# Design review: a nanobody against ribosomal protein bS16

Target, small ribosomal subunit protein bS16 from Termititenax: MRYFVEVKFVSVKIKLKRTGKKHQPYYRVIAIDSRKALSSGEYLDNLGFYNPAVKPAAFQVDVEKLQKWQKNGALPSERVAKLLKKAGI

Starting nanobody, numbered sequentially along the chain: EVQLVESGGGLVQAGDSLRLSCTASGRTSGTDIMAWFRQAPGKEREFVSVISTILSATDYADSVRGRFSISADSAKNTVYLQMNSLKPEDTAVYYCAVLTIVGIRGDTYKLEVDHWGQGTQVTVSS

Computed backbone of the complex, before any changes:
């Protein structure tokens, strides 16, 4: 018999946080509590980066960290999900 | 394969406290979410408490909220259930479990039990 339970935890998202200069976008890939604003500066973990200003665009994530967060319920934003798919992750 | 061993059960009187332990061994890479369930005679197994060590978050069944406290010692691969103000209705076999997330909606996580321990008996006399 399969057992399920629904519980209330803090929801964690994997998002892009802009950290570049004005007109020079650079992003950190972060795990963050879904209830906090990105502008708060509070996040749980840094997973990598995305630099769309270089050619080809650079995208790098720590796969071990990513897998651990996803196993624990972190969901990527739409932008991160697309980047992960393109990277074959 | 992960192995879960509970300990700390026993016979106590109403109002007493008891602390259960659950130690994970073997393949422990999947033990970030661990829970306690209990099964009283003639009843279905029911959820008691859960902890996520990655999220640093806990939850409890309403029947034990405020009386029971779950904690973890990650260095020892051990999860504890501190049971205070015990009542005869807390009498049950208590099972440790490893859980996997199978859905998320807002702050609500749907978890599925992946592995069970063998259980430890807690008996609370009046």
């Amino acid at each position: 018999m399969r057992y399920f339970v629904e519980v209330k935890f803090v929801s964690v998202k994997i998002k892009l946080k802009r950290t570049g200069k004005k007109h020079q976008p650079y992003y950190r890939v972060i795990a963050i509590d879904s209830r906090k604003a990105l502008s708060s500066g509070e996040y749980l973990d840094n997973l990598g980066f995305y630099n769309p200003a270089v050619k080809p665009a650079a995208f790098q994530v720590d796969v071990e960290k990513l897998q651990k967060w996803q196993k624990n319920g972190a969901l990527p934003s739409e932008r991160v999900a697309k980047l992960l798919k393109k990277a074959g992750i | 394969e992960v192995q879960l061993v509970e300990s700390g059960g026993g016979l106590v009187q109403a109002g007493d406290s008891l602390r259960l332990s659950c130690t994970a061994s073997g393949r422990t890479s999947g033990t970030d979410i661990m829970a306690w369930f209990r099964q009283a005679p003639g009843k279905e197994r029911e959820f008691v408490s859960v902890i996520s060590t990655i999220l640093s978050a806990t939850d409890y069944a309403d029947s034990v909220r405020g009386r029971f406290s779950i904690s973890a010692d990650s260095a020892k691969n051990t999860v504890y259930l501190q049971m205070n103000s015990l009542k005869p209705e807390d009498t049950a076999v208590y099972y440790c479990a490893v859980l996997t997330i199978v859905g998320i909606r807002g702050d609500t996580y749907k978890l599925e039990v992946d592995h069970w321990g063998q259980g430890t008996q807690v008996t609370v006399s009046s």

The site centred on a target strand and the loop after it. The binder's CDR3 ran alongside, with V113, L111, Y109 and D107 pairing backbone to backbone with target Y3, V5, V7 and F9. CDR2 gathered around target F9, and a target helix bearing K68, W69, K71 and N72 lay nearby. All structures and outcomes were computed, not measured.

## L99K

CDR3 residue L99 only grazed target V5. In the L99K variant, predicted recognition of the target was intact. The lysine rested against V5, and binder D32 gained a salt bridge to target K68, without evident benefit. The starting design remained the reference.

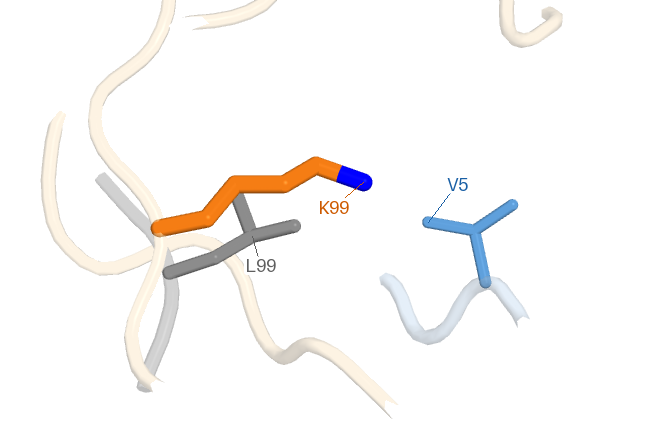
L99K beside target V5, with the old side chain gray, the new one orange and target residues blue. These views use one predicted model apiece and draw its polar contacts as dashes; some don't hold up in repeat predictions, and the text doesn't count them.

## A57S

In CDR2, A57 lay against target F9. The A57S candidate was a stronger predicted binder and became the reference. Serine kept that contact, reached target V10 and hydrogen-bonded to its backbone, which probably helped secure the loop. Salt bridges also appeared from binder D32 and D107 to target K68 and K8, respectively.

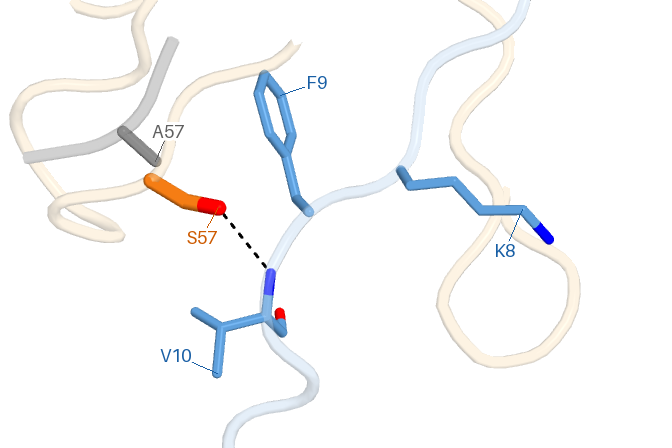
A57S with target K8, F9 and V10.

## Y109L

CDR3 residue Y109 paired with target V7, leaned on F9 and hydrogen-bonded to the backbone of N72. With Y109L, predicted binding moved sharply downward. No reliable pose emerged, so it could only be inferred that leucine lacked the reach and hydroxyl needed to link strand and helix.

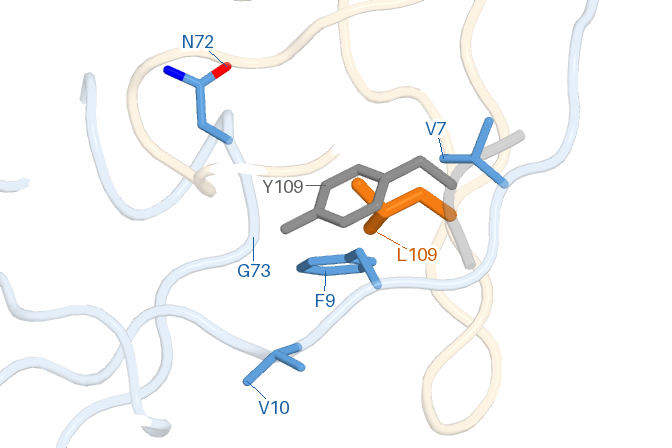
Y109L with target V7, F9, V10, N72 and G73.

## Y109D

This mutation replaced the same tyrosine, between target V7, F9 and N72, with aspartate. Judged against the reference, Y109D conferred greatly diminished binding in the prediction. The binder again could not be placed with confidence. A charge beside the hydrophobic ring of target F9 was plausibly costly.

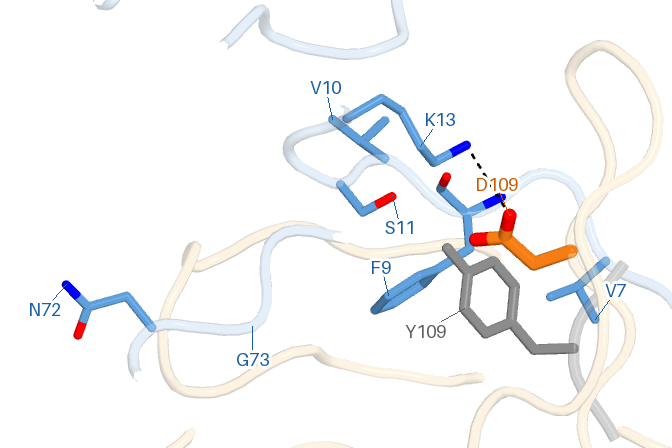
Y109D amid target residues including V7, F9 and N72.

## S52N

CDR2 residue S52 touched target F9. The S52N variant was predicted to gain affinity and became the reference. Asparagine stayed on F9 and hydrogen-bonded to target N72. The longer polar side chain seemed to tie CDR2 to the helix, outweighing the loss of binder D32's salt bridge and binder I33's contact with F9.

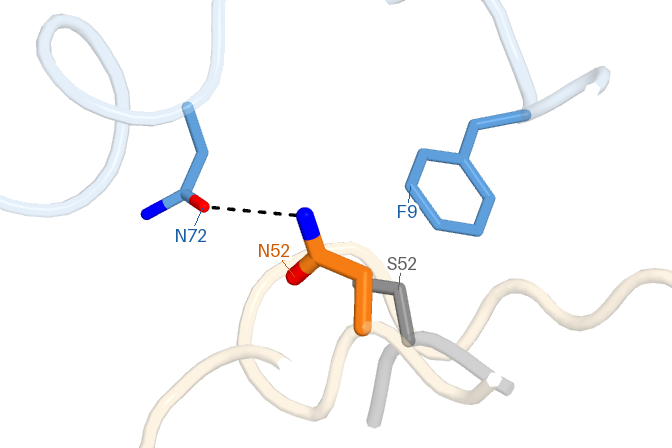
S52N with target F9 and N72.

## Y109T

Binder Y109 still contacted target V7, F9 and N72 in the new reference. In the Y109T variant, modelled recognition was poorer. Threonine preserved the V7 pairing and F9 contact but not the bond to N72, and binder D107 lost its backbone pairing. As with leucine and aspartate, a shorter side chain apparently could not span the site.

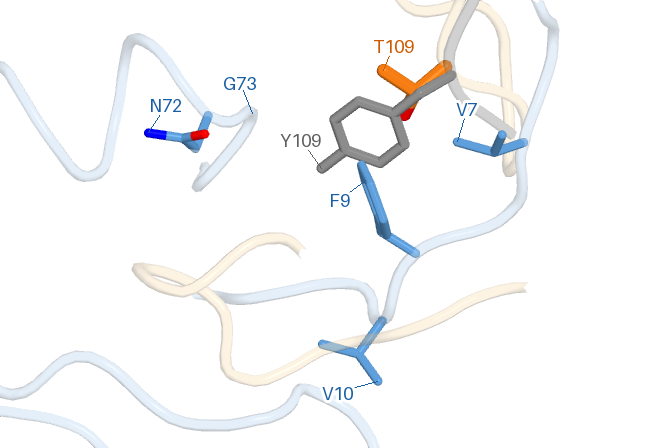
Y109T with target V7, F9, V10, N72 and G73.

## L111F

CDR3 residue L111 paired with the backbone of target V5 and nestled among V5, V7 and F9. Set against the reference, L111F was a much weaker predicted binder. Phenylalanine kept the pairing but no longer packed against V5, and binder L55, S57 and D59 each lost contacts. The bulkier ring probably shifted the binder enough to loosen CDR2.

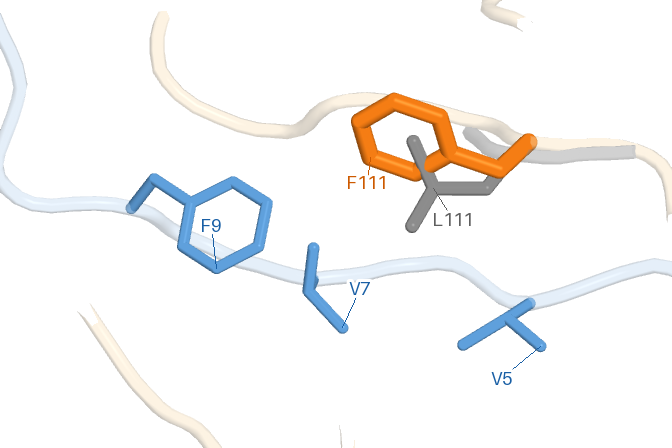
L111F with target V5, V7 and F9, the old binder superimposed on the new pose.

## I54R

I54 in CDR2 sat on the target helix, against K68, W69 and N72. For I54R, the direction of predicted binding was steeply downward. Arginine still touched W69 and N72 but brought its positive charge close to K68, making repulsion a likely cause. Binder L55 and Y109 also lost hold of target N72.

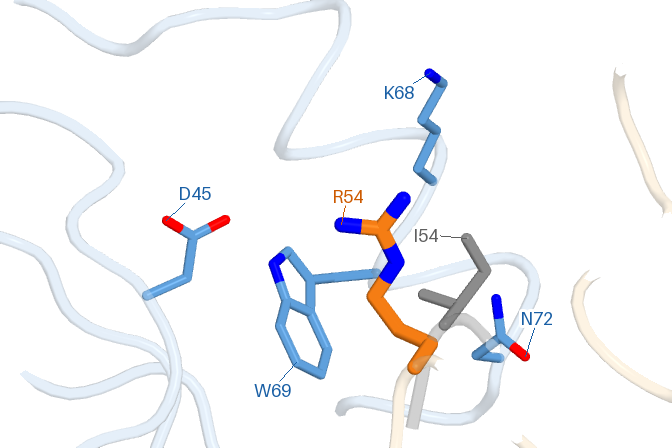
I54R with target D45, K68, W69 and N72.

## I101F

CDR3 residue I101 touched target N72. Judged against the reference, I101F conferred no appreciable change in computed binding and was not retained. The ring lay on target K71 and G73 instead, while binder Y109 switched its hydrogen bond from target N72 to V10. Gains and losses appeared to cancel.

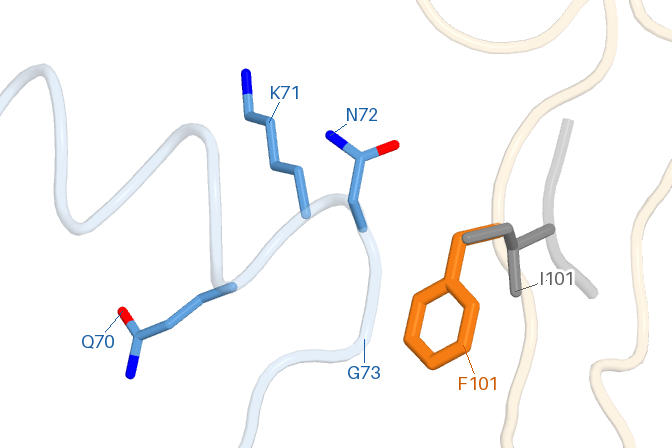
I101F with target Q70, K71, N72 and G73.

## I54E

Here an acid replaced binder I54, which covered target K68, W69 and N72. The I54E variant was expected to lose much of its affinity. Glutamate formed a salt bridge with K68 but left W69 and N72. Since both charges fared badly, this position probably depended on hydrophobic packing that an ion pair could not replace.

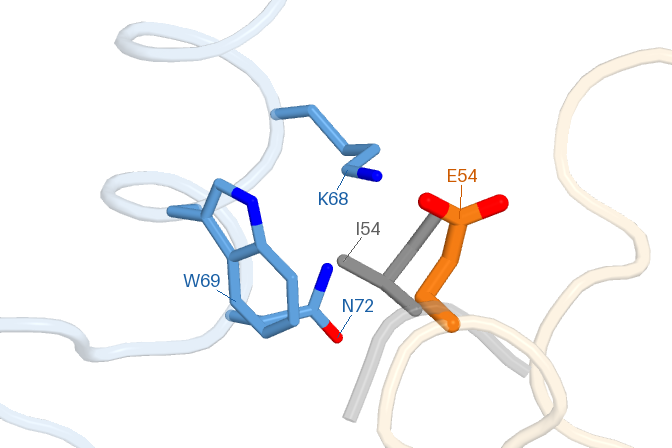
I54E with target K68, W69 and N72.

## N52L

Binder N52 touched target F9 and hydrogen-bonded to N72. In the N52L variant, predicted recognition was far poorer. Leucine contacted both residues but could not make the bond, and neighbouring binder L55 came away from both. With size roughly conserved, the missing amide was the likely cause.

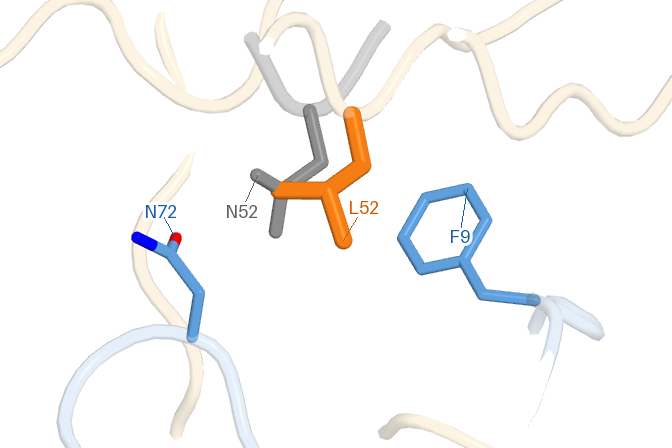
N52L with target F9 and N72.

## L55A

CDR2 residue L55 lay between the target's loop and helix, contacting F9, V12, W69 and N72. Set against the reference, L55A was a weaker binder in the model. Alanine made only glancing contacts, and binder N52 and Y109 lost their hydrogen bonds to target N72. Leucine's bulk seemed to seat this whole region, and new contacts from binder D32 did not compensate.

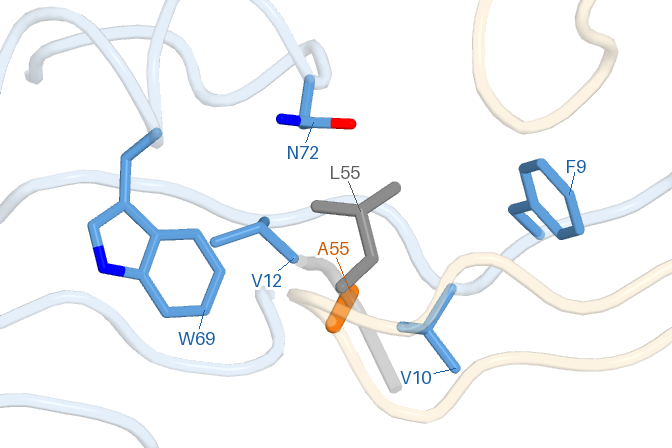
L55A with target F9, V10, V12, W69 and N72.

## D107N

CDR3 residue D107 formed a salt bridge with target K8 and a backbone bond with F9. With D107N, predicted binding moved neither up nor down, and the reference stood. Asparagine kept only the backbone bond, suggesting that the salt bridge had contributed little.

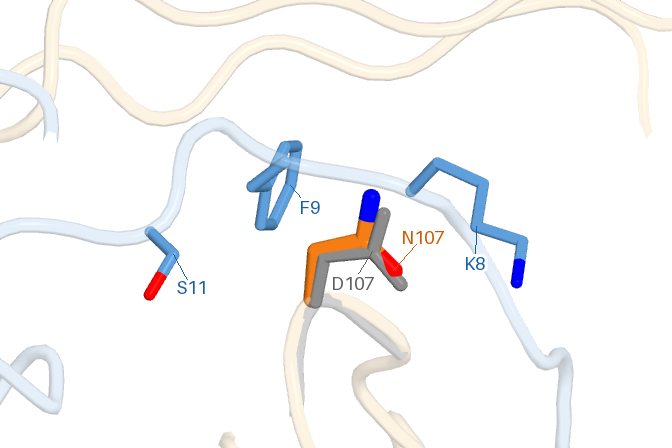
D107N with target K8, F9 and S11.

## T58V

T58 in CDR2 merely brushed target K8 and F9. Judged against the reference, T58V conferred essentially no change in predicted binding, so threonine stayed. Valine, similar in shape, was just as peripheral, and the hydroxyl evidently mattered little.

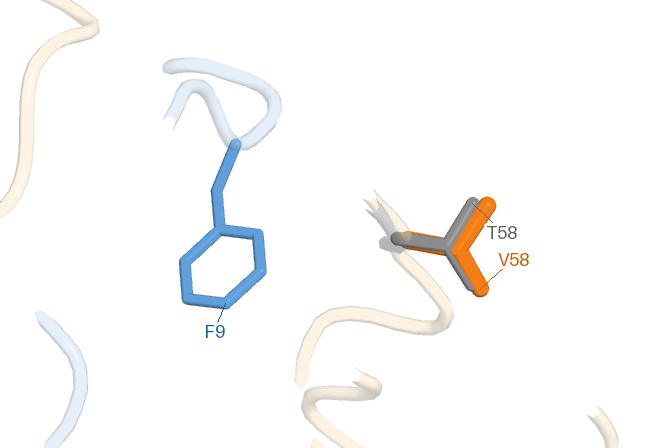
T58V with target F9.

## G30D

G30 in CDR1 had no consistent contact with the target. The G30D variant was predicted to gain affinity and became the reference. Aspartate formed a salt bridge with target K71, while binder D32 gained one with target K68 and a hydrogen bond to N72. A more acidic CDR1 likely complemented the helix's lysines without sacrificing any packing.

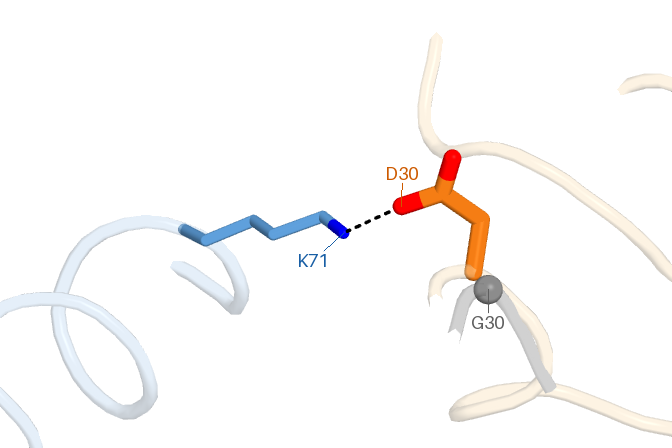
G30D with target K71.

## K110R

CDR3 residue K110 lay across target F4 and E6. In the K110R variant, computed recognition was intact, and the reference was unchanged. Arginine touched the same residues, so either long, basic side chain seemed to serve.

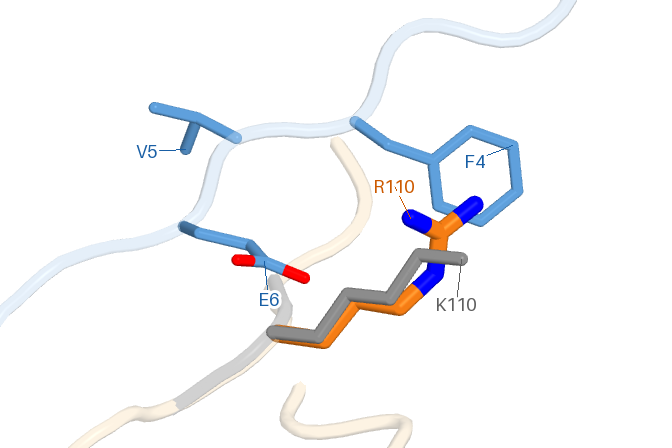
K110R with target F4, V5 and E6.

## D59R

CDR2 residue D59 contacted target V7 and K8 and hydrogen-bonded to the K8 backbone. Set against the reference, D59R was a weaker predicted binder. Arginine kept those contacts, so they did not explain the decline. Binder F47 and S57, however, lost touch with target V7 and V10, respectively, perhaps because a larger, positive residue beside K8 disturbed the fit.

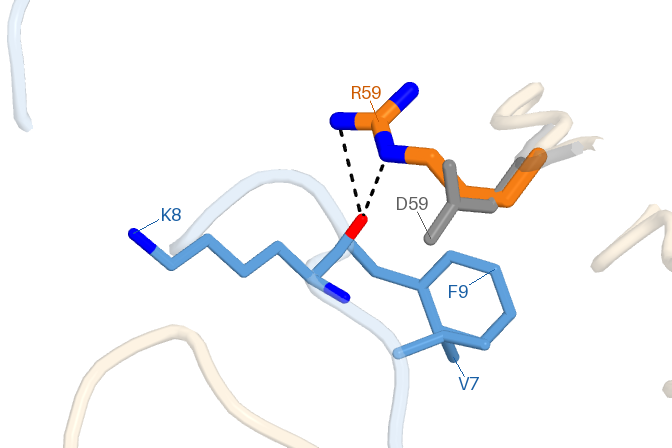
D59R with target V7, K8 and F9.

## The final design and what the target favors

The best design combined A57S, S52N and G30D. It was predicted to bind far better than the start, with a confidently modelled interface.

Final sequence: EVQLVESGGGLVQAGDSLRLSCTASGRTSDTDIMAWFRQAPGKEREFVSVINTILSSTDYADSVRGRFSISADSAKNTVYLQMNSLKPEDTAVYYCAVLTIVGIRGDTYKLEVDHWGQGTQVTVSS

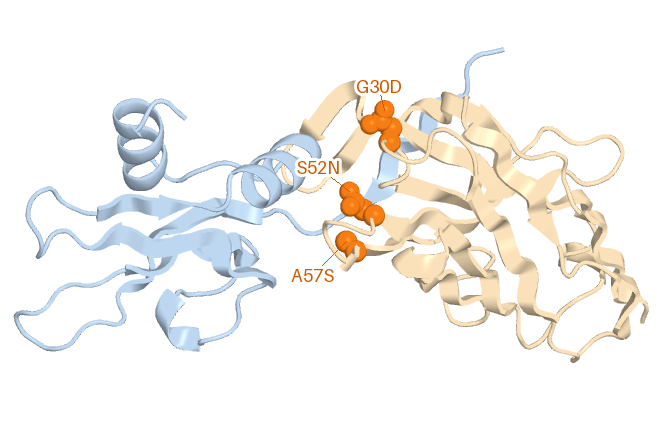
The final complex, with the target pale blue, the binder pale orange and the mutated side chains as orange spheres.

The predictions favored a binder that paired CDR3 with the target strand while also holding the helix. In CDR3, that meant tyrosine at 109 to reach from target F9 to N72, and leucine at 111 to fit among target V5, V7 and F9. CDR2 did best with aliphatic I54 and L55 against the helix, flanked by N52 and S57 as hydrogen-bond partners for target N72 and the V10 backbone. In CDR1, aspartates at 30 and 32 met target K71 and K68.

The predictions argued against shortening binder Y109 or L55, enlarging L111, placing either charge at 54, making 52 hydrophobic or reversing the charge at 59. Binder positions 58, 99, 101, 107 and 110 tolerated the mutations tried without benefit. A new salt bridge was favored at 30, where it added to the interface, but not at 54, where it displaced hydrophobic packing.